A binder that settles against a β-strand has to replace the water around its backbone, cover the nonpolar side chains nearby and leave any charges a partner or a route to solvent. That was the problem posed by a site of strands, loops and a short helical turn on a protease inhibitor I42 family protein from a Thermoplasmata archaeon. The binder was a 118-residue nanobody. All structures and binding outcomes described here were computed, and none was measured.

The target sequence, possibly one domain of the protein, was: MADAPPTEAGVGEEFSIVLPLNPSTGFSWQIEVPAERLELLDREYVHSSHLIGAGGQEQIRFRARAVGEATIVCKYLRPWEGRAVEERRFSVRIHA

The starting nanobody was: QVQLQESGGGLVQAGGSLRLSCAASGTTFRINFMGWYRQAPGKERELVAGIDSFGITYYADSVKSRFTISRDNAKNTVYLQMNSLKPEDTAVYYCAAYPFLGNNGNYWGQGTQVTVSS

Structure prediction before any mutation:
């Protein structure tokens, strides 16, 4: 079962992925992308509810740069531990 | 590439204070996590304090309540306020940066000596 359907984008188009995040835990998403095909534009934390400390979601915005298949690898880790406890992958097919 | 420039080390009497600074340059994108590690002679390097891009902090138990980390995201600069210094805090202090984009790995500064005399 795939975590999400593949994303398609034209060159120059912007798109987003959404990842769960609770900043109070010290864990954060580290992102790996093929820079020739995808440009990382921004990341923003959005609470999933009005409750303080309940966690939320992180929206990460990208721009497609070049035709081809690109995989976004997202690793959930505490930076000082260096070991991901969760990994998610998002496939993007980029067309002209 | 990311370059880290440390400052603020030196010699101080026990009970005194120092403030370390570390500025990251060479990339236009945000650093996910910045922190301070230290290494005393004959010991392994240890994380002393860290702060992520959301302002969440971590402290080693040995420095909790005495050290305060803060961050200026606009300048990609992290500060370590060290109060009530003890001789056992003597070490080379290294700045580390973990970029949001993980393709290039992590970056380290050259280190700054902190010496606390009794």
């Amino acid at each position: 079962m795939a975590d999400a359907p593949p994303t398609e984008a034209g060159v120059g188009e912007e798109f987003s992925i959404v990842l769960p995040l609770n900043p109070s835990t010290g864990f954060s998403w580290q992102i790996e992308v093929p820079a020739e095909r995808l440009e990382l534009l921004d990341r923003e934390y959005v609470h999933s509810s009005h409750l303080i400390g309940a966690g939320g979601q992180e929206q990460i915005r990208f721009r497609a740069r070049a035709v081809g298949e690109a995989t976004i690898v997202c690793k959930y880790l505490r930076p000082w531990e260096g070991r991901a406890v969760e990994e998610r992958r998002f496939s993007v097919r980029i067309h002209a | 590439q990311v370059q880290l420039q440390e400052s603020g080390g030196g010699l101080v009497q026990a009970g005194g204070s120092l403030r370390l600074s570390c500025a990251a340059s060479g990339t236009t994108f945000r650093i996910n996590f910045m922190g301070w590690y230290r290494q005393a002679p004959g010991k392994e390097r240890e994380l002393v304090a860290g702060i992520d891009s959301f302002g969440i902090t971590y402290y080693a138990d040995s420095v909790k309540s005495r050290f305060t980390i803060s961050r200026d995201n606009a300048k990609n600069t992290v500060y370590l306020q060290m109060n009530s210094l003890k001789p056992e805090d003597t070490a080379v202090y290294y700045c580390a940066a973990y970029p949001f984009l993980g393709n290039n790995g992590n970056y380290w500064g050259q280190g700054t000596q902190v010496t606390v005399s009794s």

Numbering runs sequentially along each chain, not by an antibody scheme. In the starting model, the binder's CDR3 loop hydrogen-bonded to the backbone of target I31, CDR2 reached target L21, P23 and Y45, and CDR1 met target L40, D42 and R43. Several binder side chains gathered around target P79 and W80. Every swap below was made in the binder, and the starting design served as the initial running best.

The first variant was Y98F+L101A, both in CDR3. Y98 had rested on target P79, while L101 had only grazed target I31, E32 and V33. By the score it was inferior, and no reliable binding pose emerged. It had given up a hydroxyl and part of an aliphatic side chain, and either loss could have mattered.

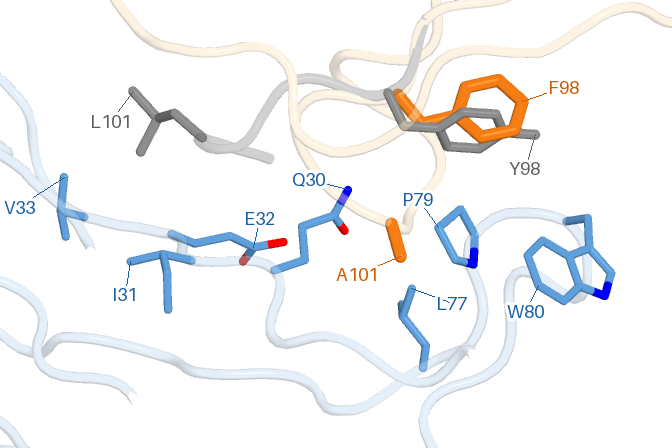
L101A and Y98F, laid onto the earlier pose near target I31, V33 and P79, with old side chains gray, new ones orange and target residues blue. Throughout, dashed lines are the polar contacts of just the one model drawn; a bond that most other predictions lack is treated as absent in the text.

F29I+Y98F+P99F+G102I altered F29, which lay against target L40, Y98 on target P79, and P99, which brushed target Q30. It also replaced G102, a backbone hydrogen-bond partner of target I31. This variant proved inferior, with its placement uncertain. Glycine permits conformations that branched isoleucine resists, so strain in CDR3 was one possible cause.

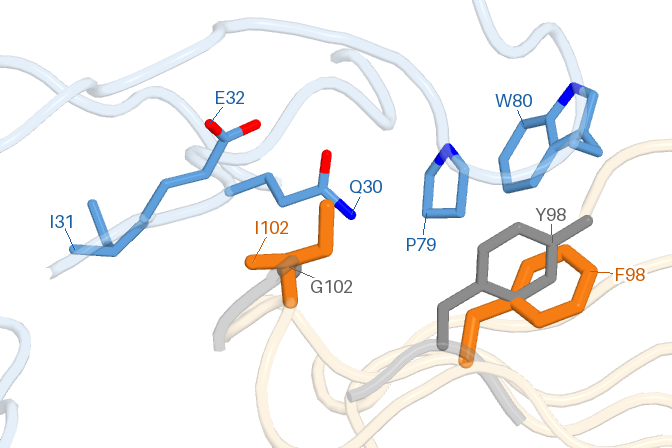
Y98F and G102I with target Q30, I31, E32, P79 and W80.

In N32I+I56V+L101P+N103S, N32 had hydrogen-bonded to target S28, I56 had touched target P23, and L101 had made only glancing contact. N103 had lain against target E32 and bonded to the backbone of target V33. The score was inferior and the pose unresolved. Isoleucine cannot reproduce an amide's hydrogen bonds and proline constrains a loop, but neither effect was isolated.

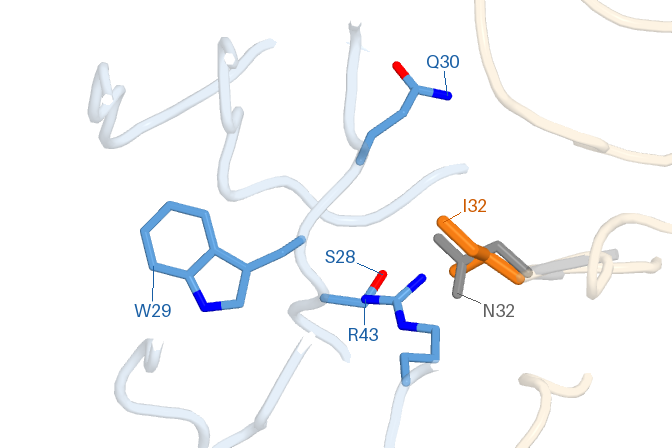
N32I, laid onto the earlier pose beside target S28, W29, Q30 and R43.

F29I+N32T+Y58T+N103H replaced the residues that met target L40, S28, W80 and the E32–V33 stretch, respectively. It ranked as inferior to the running best and gave no dependable complex. Two aromatic rings and two hydrogen-bonding amides had changed at once, so the cause could not be located.

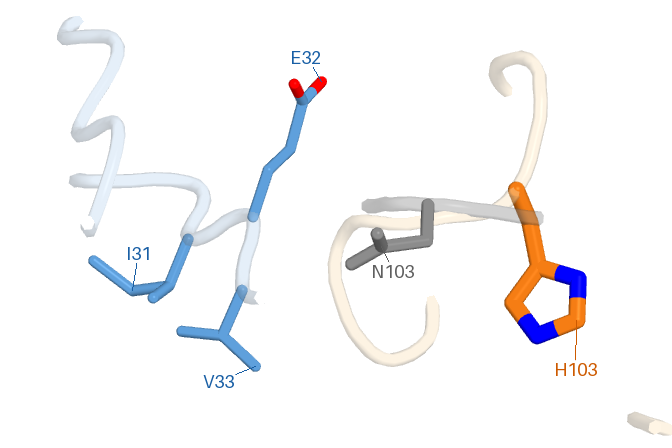
N103H, laid onto the earlier pose beside target I31, E32 and V33.

Y98E+G102E put glutamates where the binder had covered target P79 and paired with the backbone of target I31. The variant was inferior by the score and could not be placed with confidence. Carboxylates are costly to strip of water, and one at 102 might also have been repelled by target E32.

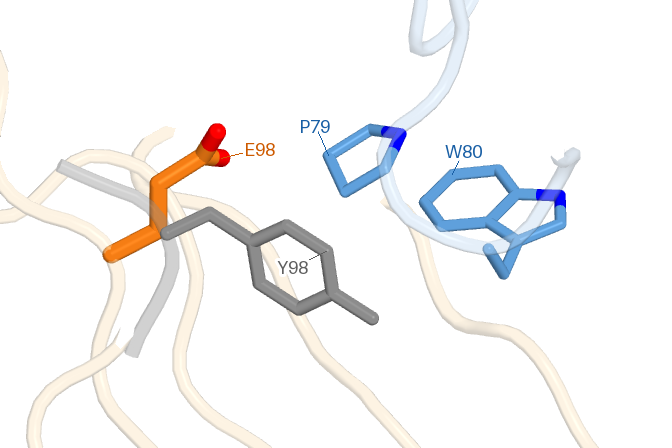
Y98E with target P79 and W80.

L101K changed only the leucine that skimmed target I31, E32 and V33. An inferior score followed, with no settled pose. Such light contacts did not explain the result, although the leucine may have supported the loop in a way that lysine could not.

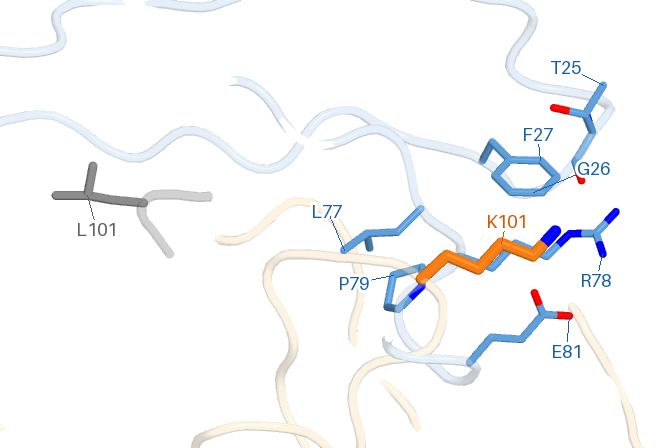
L101K, laid onto the earlier pose with target F27, L77, R78, P79 and E81.

F54D exchanged the CDR2 ring that lay on target L21 and Y45 for aspartate. It was inferior, and its docking was unclear. A short, charged side chain was probably a poor cover for this largely nonpolar patch.

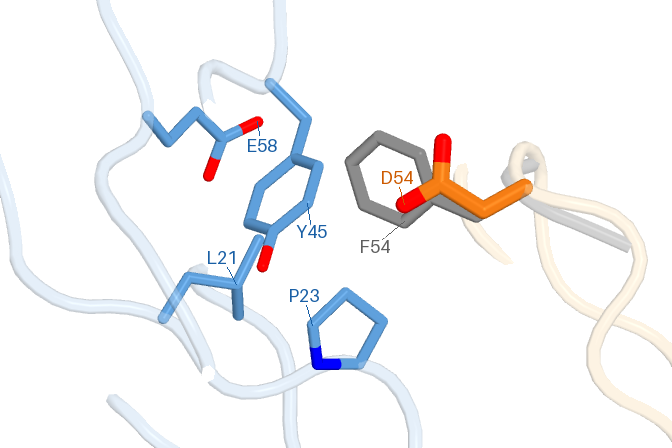
F54D, laid onto the earlier pose near target L21, P23, Y45 and E58.

F54G+N103Q removed that same ring from target L21 and Y45 and lengthened the amide beside target E32 and V33. The score judged the pair inferior, and no trustworthy pose was found. Glycine would have left the patch bare, though the longer reach of glutamine might also have contributed.

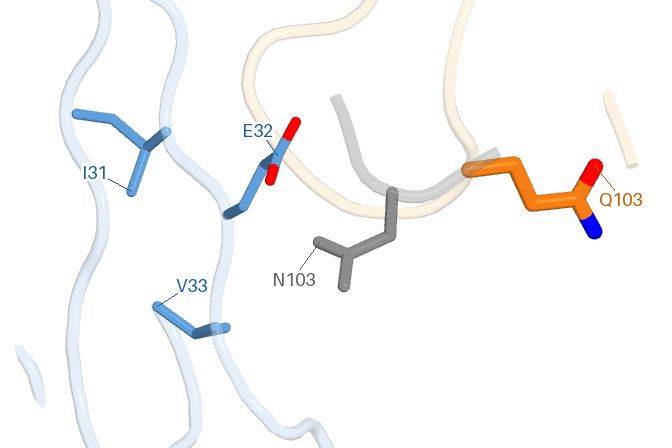
N103Q, laid onto the earlier pose with target I31, E32 and V33.

R30S+Y98P+F100L+N103P involved R30, which formed a salt bridge with target D42 while lying against the like-charged target R43. F100 had bonded to the backbone of target I31 and nestled among target I31, L40, R43 and I60. Y98 and N103 had met target P79 and E32–V33. The result was inferior, without a credible pose. The removal of the salt bridge and the two new CDR3 prolines were both plausible causes.

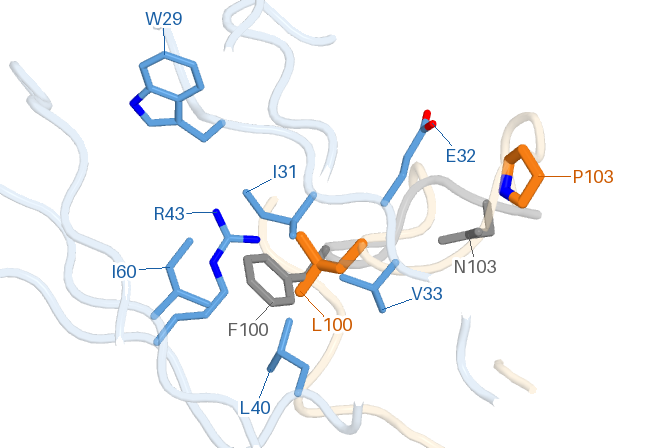
F100L and N103P with target I31, E32, V33, L40, R43 and I60.

T28I+Y98I+P99T+F100L combined a CDR1 position lacking steady target contact with three CDR3 residues: Y98 on target P79, P99 just reaching target Q30, and F100 among target I31, L40, R43 and I60. This variant was superior by the score and became the running best, carrying all four swaps forward. I28 made no steady contact either, I98 still covered target P79, and T99 grazed target R43. L100 kept the backbone bond to target I31 but now leaned on target W29, Q30 and P79. The loop may have fitted more comfortably, though no single swap could be credited.

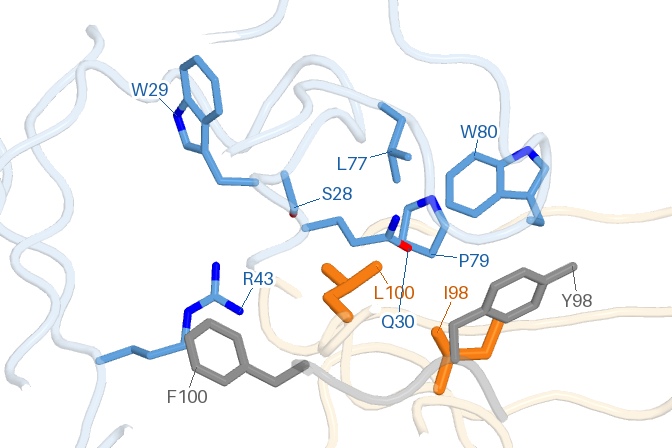
F100L and Y98I with target W29, Q30, R43, P79 and W80.

N32W+F33Y+F54G+G102A came next. In the running best, N32 lightly touched target R43, F33 lay on target P79 and W80, F54 covered target L21, P23 and Y45, and G102 paired with target I31. The score was far inferior, and the pose was undetermined. Added bulk at three positions and an emptied patch at the fourth offered several possible explanations.

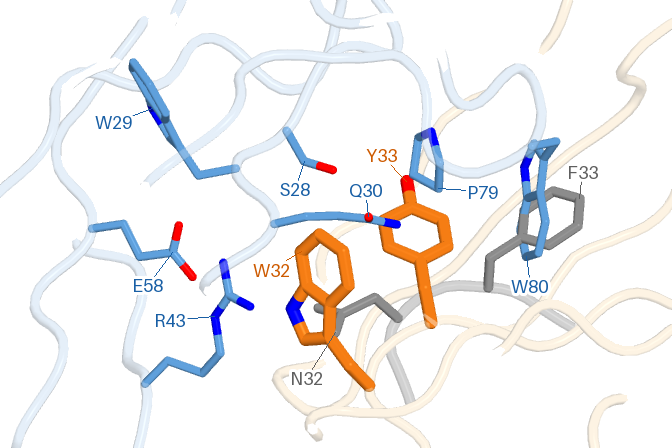
F33Y and N32W with target S28, Q30, R43, P79 and W80.

F54L+L100M changed the ring over target L21, P23 and Y45 and the leucine against target W29, Q30 and P79. The pair scored as superior, and both swaps entered the running best. L54 reached only target P23. M100 retained the backbone bond to target I31 and lay among target L40, R43 and I60, while binder F29 gained contacts with target L40, L41 and D42. Flexible, unbranched methionine may have suited that hollow well enough to offset the reduced coverage at 54.

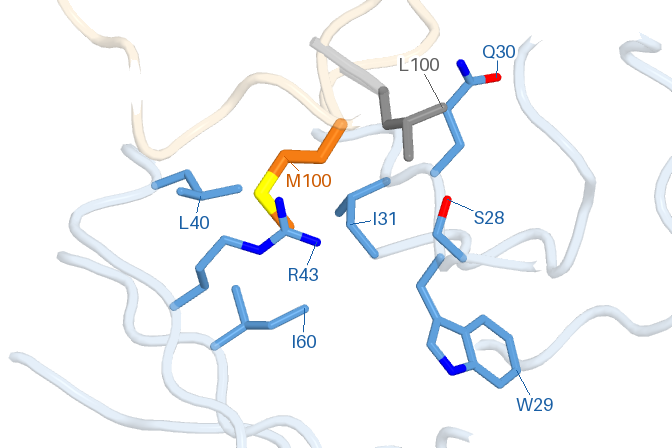
L100M with target W29, I31, L40, R43 and I60.

In F29I+L101E, the outgoing F29 had spread over target L40, L41 and D42, its backbone bonded to target R43. L101 had skirted target Q30, I31, V33 and L40. The variant was far inferior by the score and lacked a convincing pose. Reduced coverage at 29, a charge near nonpolar residues at 101, or both could have been responsible.

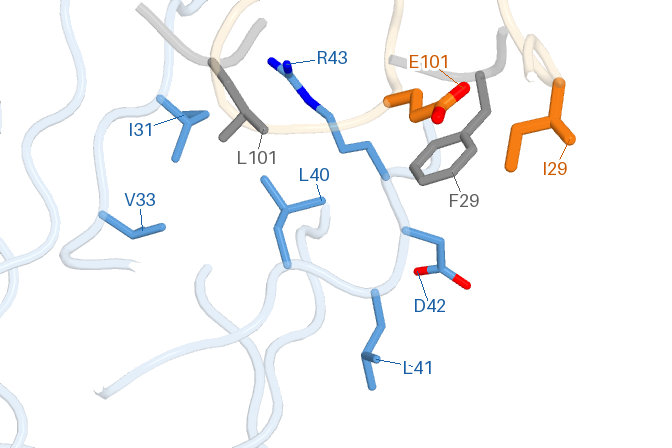
F29I and L101E with target I31, V33, L40, L41, D42 and R43.

L54V+I56T+Y58N+I98L altered the contacts with target P23, S24, W80 and P79, in that order. It came out far inferior, with no reliable placement. All three CDR2 side chains had become smaller or more polar, which probably thinned the packing, although the change in branching at 98 could not be excluded.

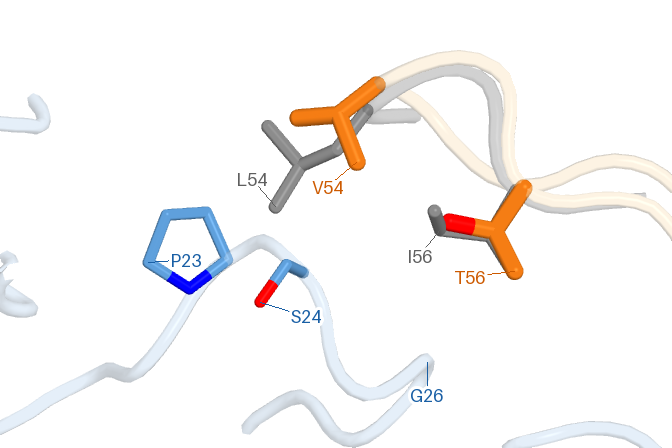
I56T and L54V, laid onto the earlier pose near target P23, S24 and G26.

F29R+M100L replaced the ring along target L40, L41 and D42 and the methionine among target L40, R43 and I60. By the score the pair was far inferior, and its pose remained in doubt. Both swaps disturbed the cover over target L40, and the arginine might also have been repelled by target R43.

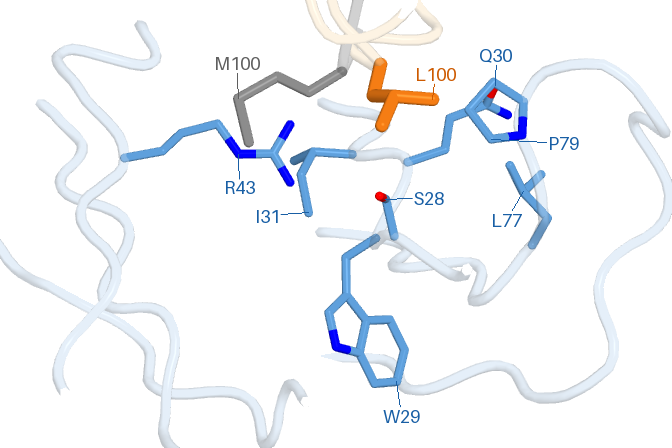
M100L with target W29, Q30, I31, R43 and P79.

F33R substituted arginine for the ring on target P79 and W80. It was inferior to the running best. R33 still touched both residues, but the binder shifted. Binder R30 gained a salt bridge with target D42 and binder I31 met target L40 and D42, while binder F29 lost its contacts with target L40, L41 and D42. The new ion pair apparently did not repay the altered packing.

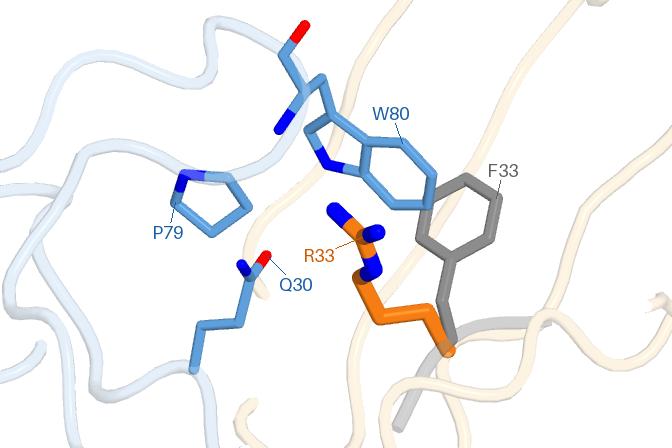
F33R beside target Q30, P79 and W80, with the old binder laid onto the new pose.

M100L, made alone, replaced the side chain among target L40, R43 and I60. The variant was far inferior by the score and yielded no secure pose. Methionine was thus strongly favored in this background, perhaps because it could bend into the hollow. Leucine had served in an earlier running best, but that design had also carried F54.

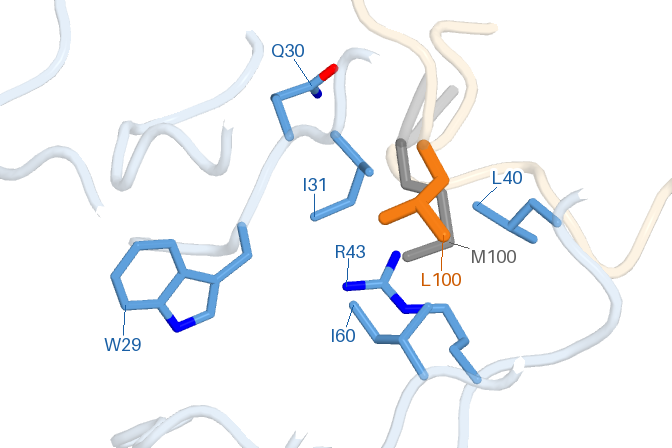
M100L with target W29, I31, L40, R43 and I60.

L54F returned phenylalanine to the position where leucine touched only target P23. This variant was far superior by the score and became the running best. The ring covered target L21, P23 and Y45, and elsewhere binder R30 gained contact with target L40 and binder L101 with target I31. A broad aromatic face probably spanned the patch better than leucine. The earlier gain from F54L+L100M therefore appeared to have come from methionine, with the leucine a hidden cost.

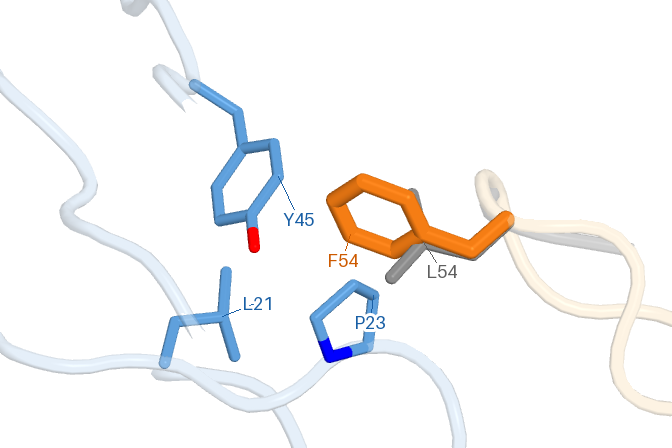
L54F with target L21, P23 and Y45.

That variant was the overall best. It differed from the start by T28I+Y98I+P99T+F100M, was far superior to it by the score, and had a confidently predicted interface.

Its sequence was: QVQLQESGGGLVQAGGSLRLSCAASGTIFRINFMGWYRQAPGKERELVAGIDSFGITYYADSVKSRFTISRDNAKNTVYLQMNSLKPEDTAVYYCAAITMLGNNGNYWGQGTQVTVSS

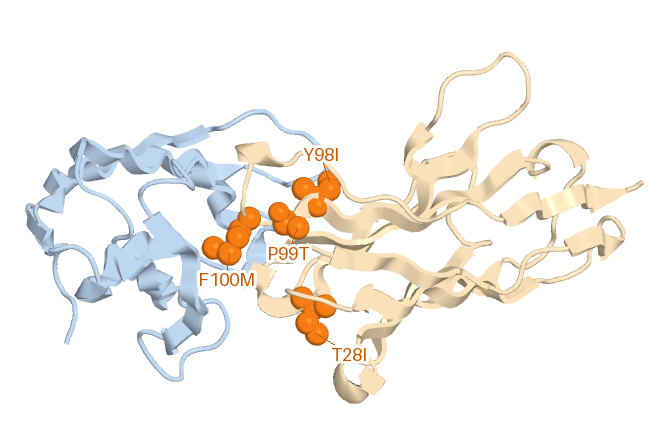
The whole final complex, with the target pale blue, the binder pale orange and side chains that differ from the start as orange spheres.

For this target, the predictions favored nonpolar packing around a backbone pairing with target I31, made by binder residues 100 and 102. Single swaps supported phenylalanine at binder 54 over target L21, P23 and Y45, methionine rather than leucine at 100 among target L40, R43 and I60, phenylalanine at 33 on target P79 and W80, and leucine at 101, which finally rested on target I31 and L40.

Other features of the best model were not tested singly. Binder F29 lay along target L40 to R43, binder L47 and Y58 flanked target W80, and binder I98 covered target P79. Glycine remained at 102, and asparagines at 32 and 103 supplied hydrogen bonds to target S28, W29, R43 and V33. The predictions disfavored a charge at binder 33, 54 or 101 and a smaller side chain at 54, and they gave no reason to trade nonpolar coverage for a salt bridge to target D42.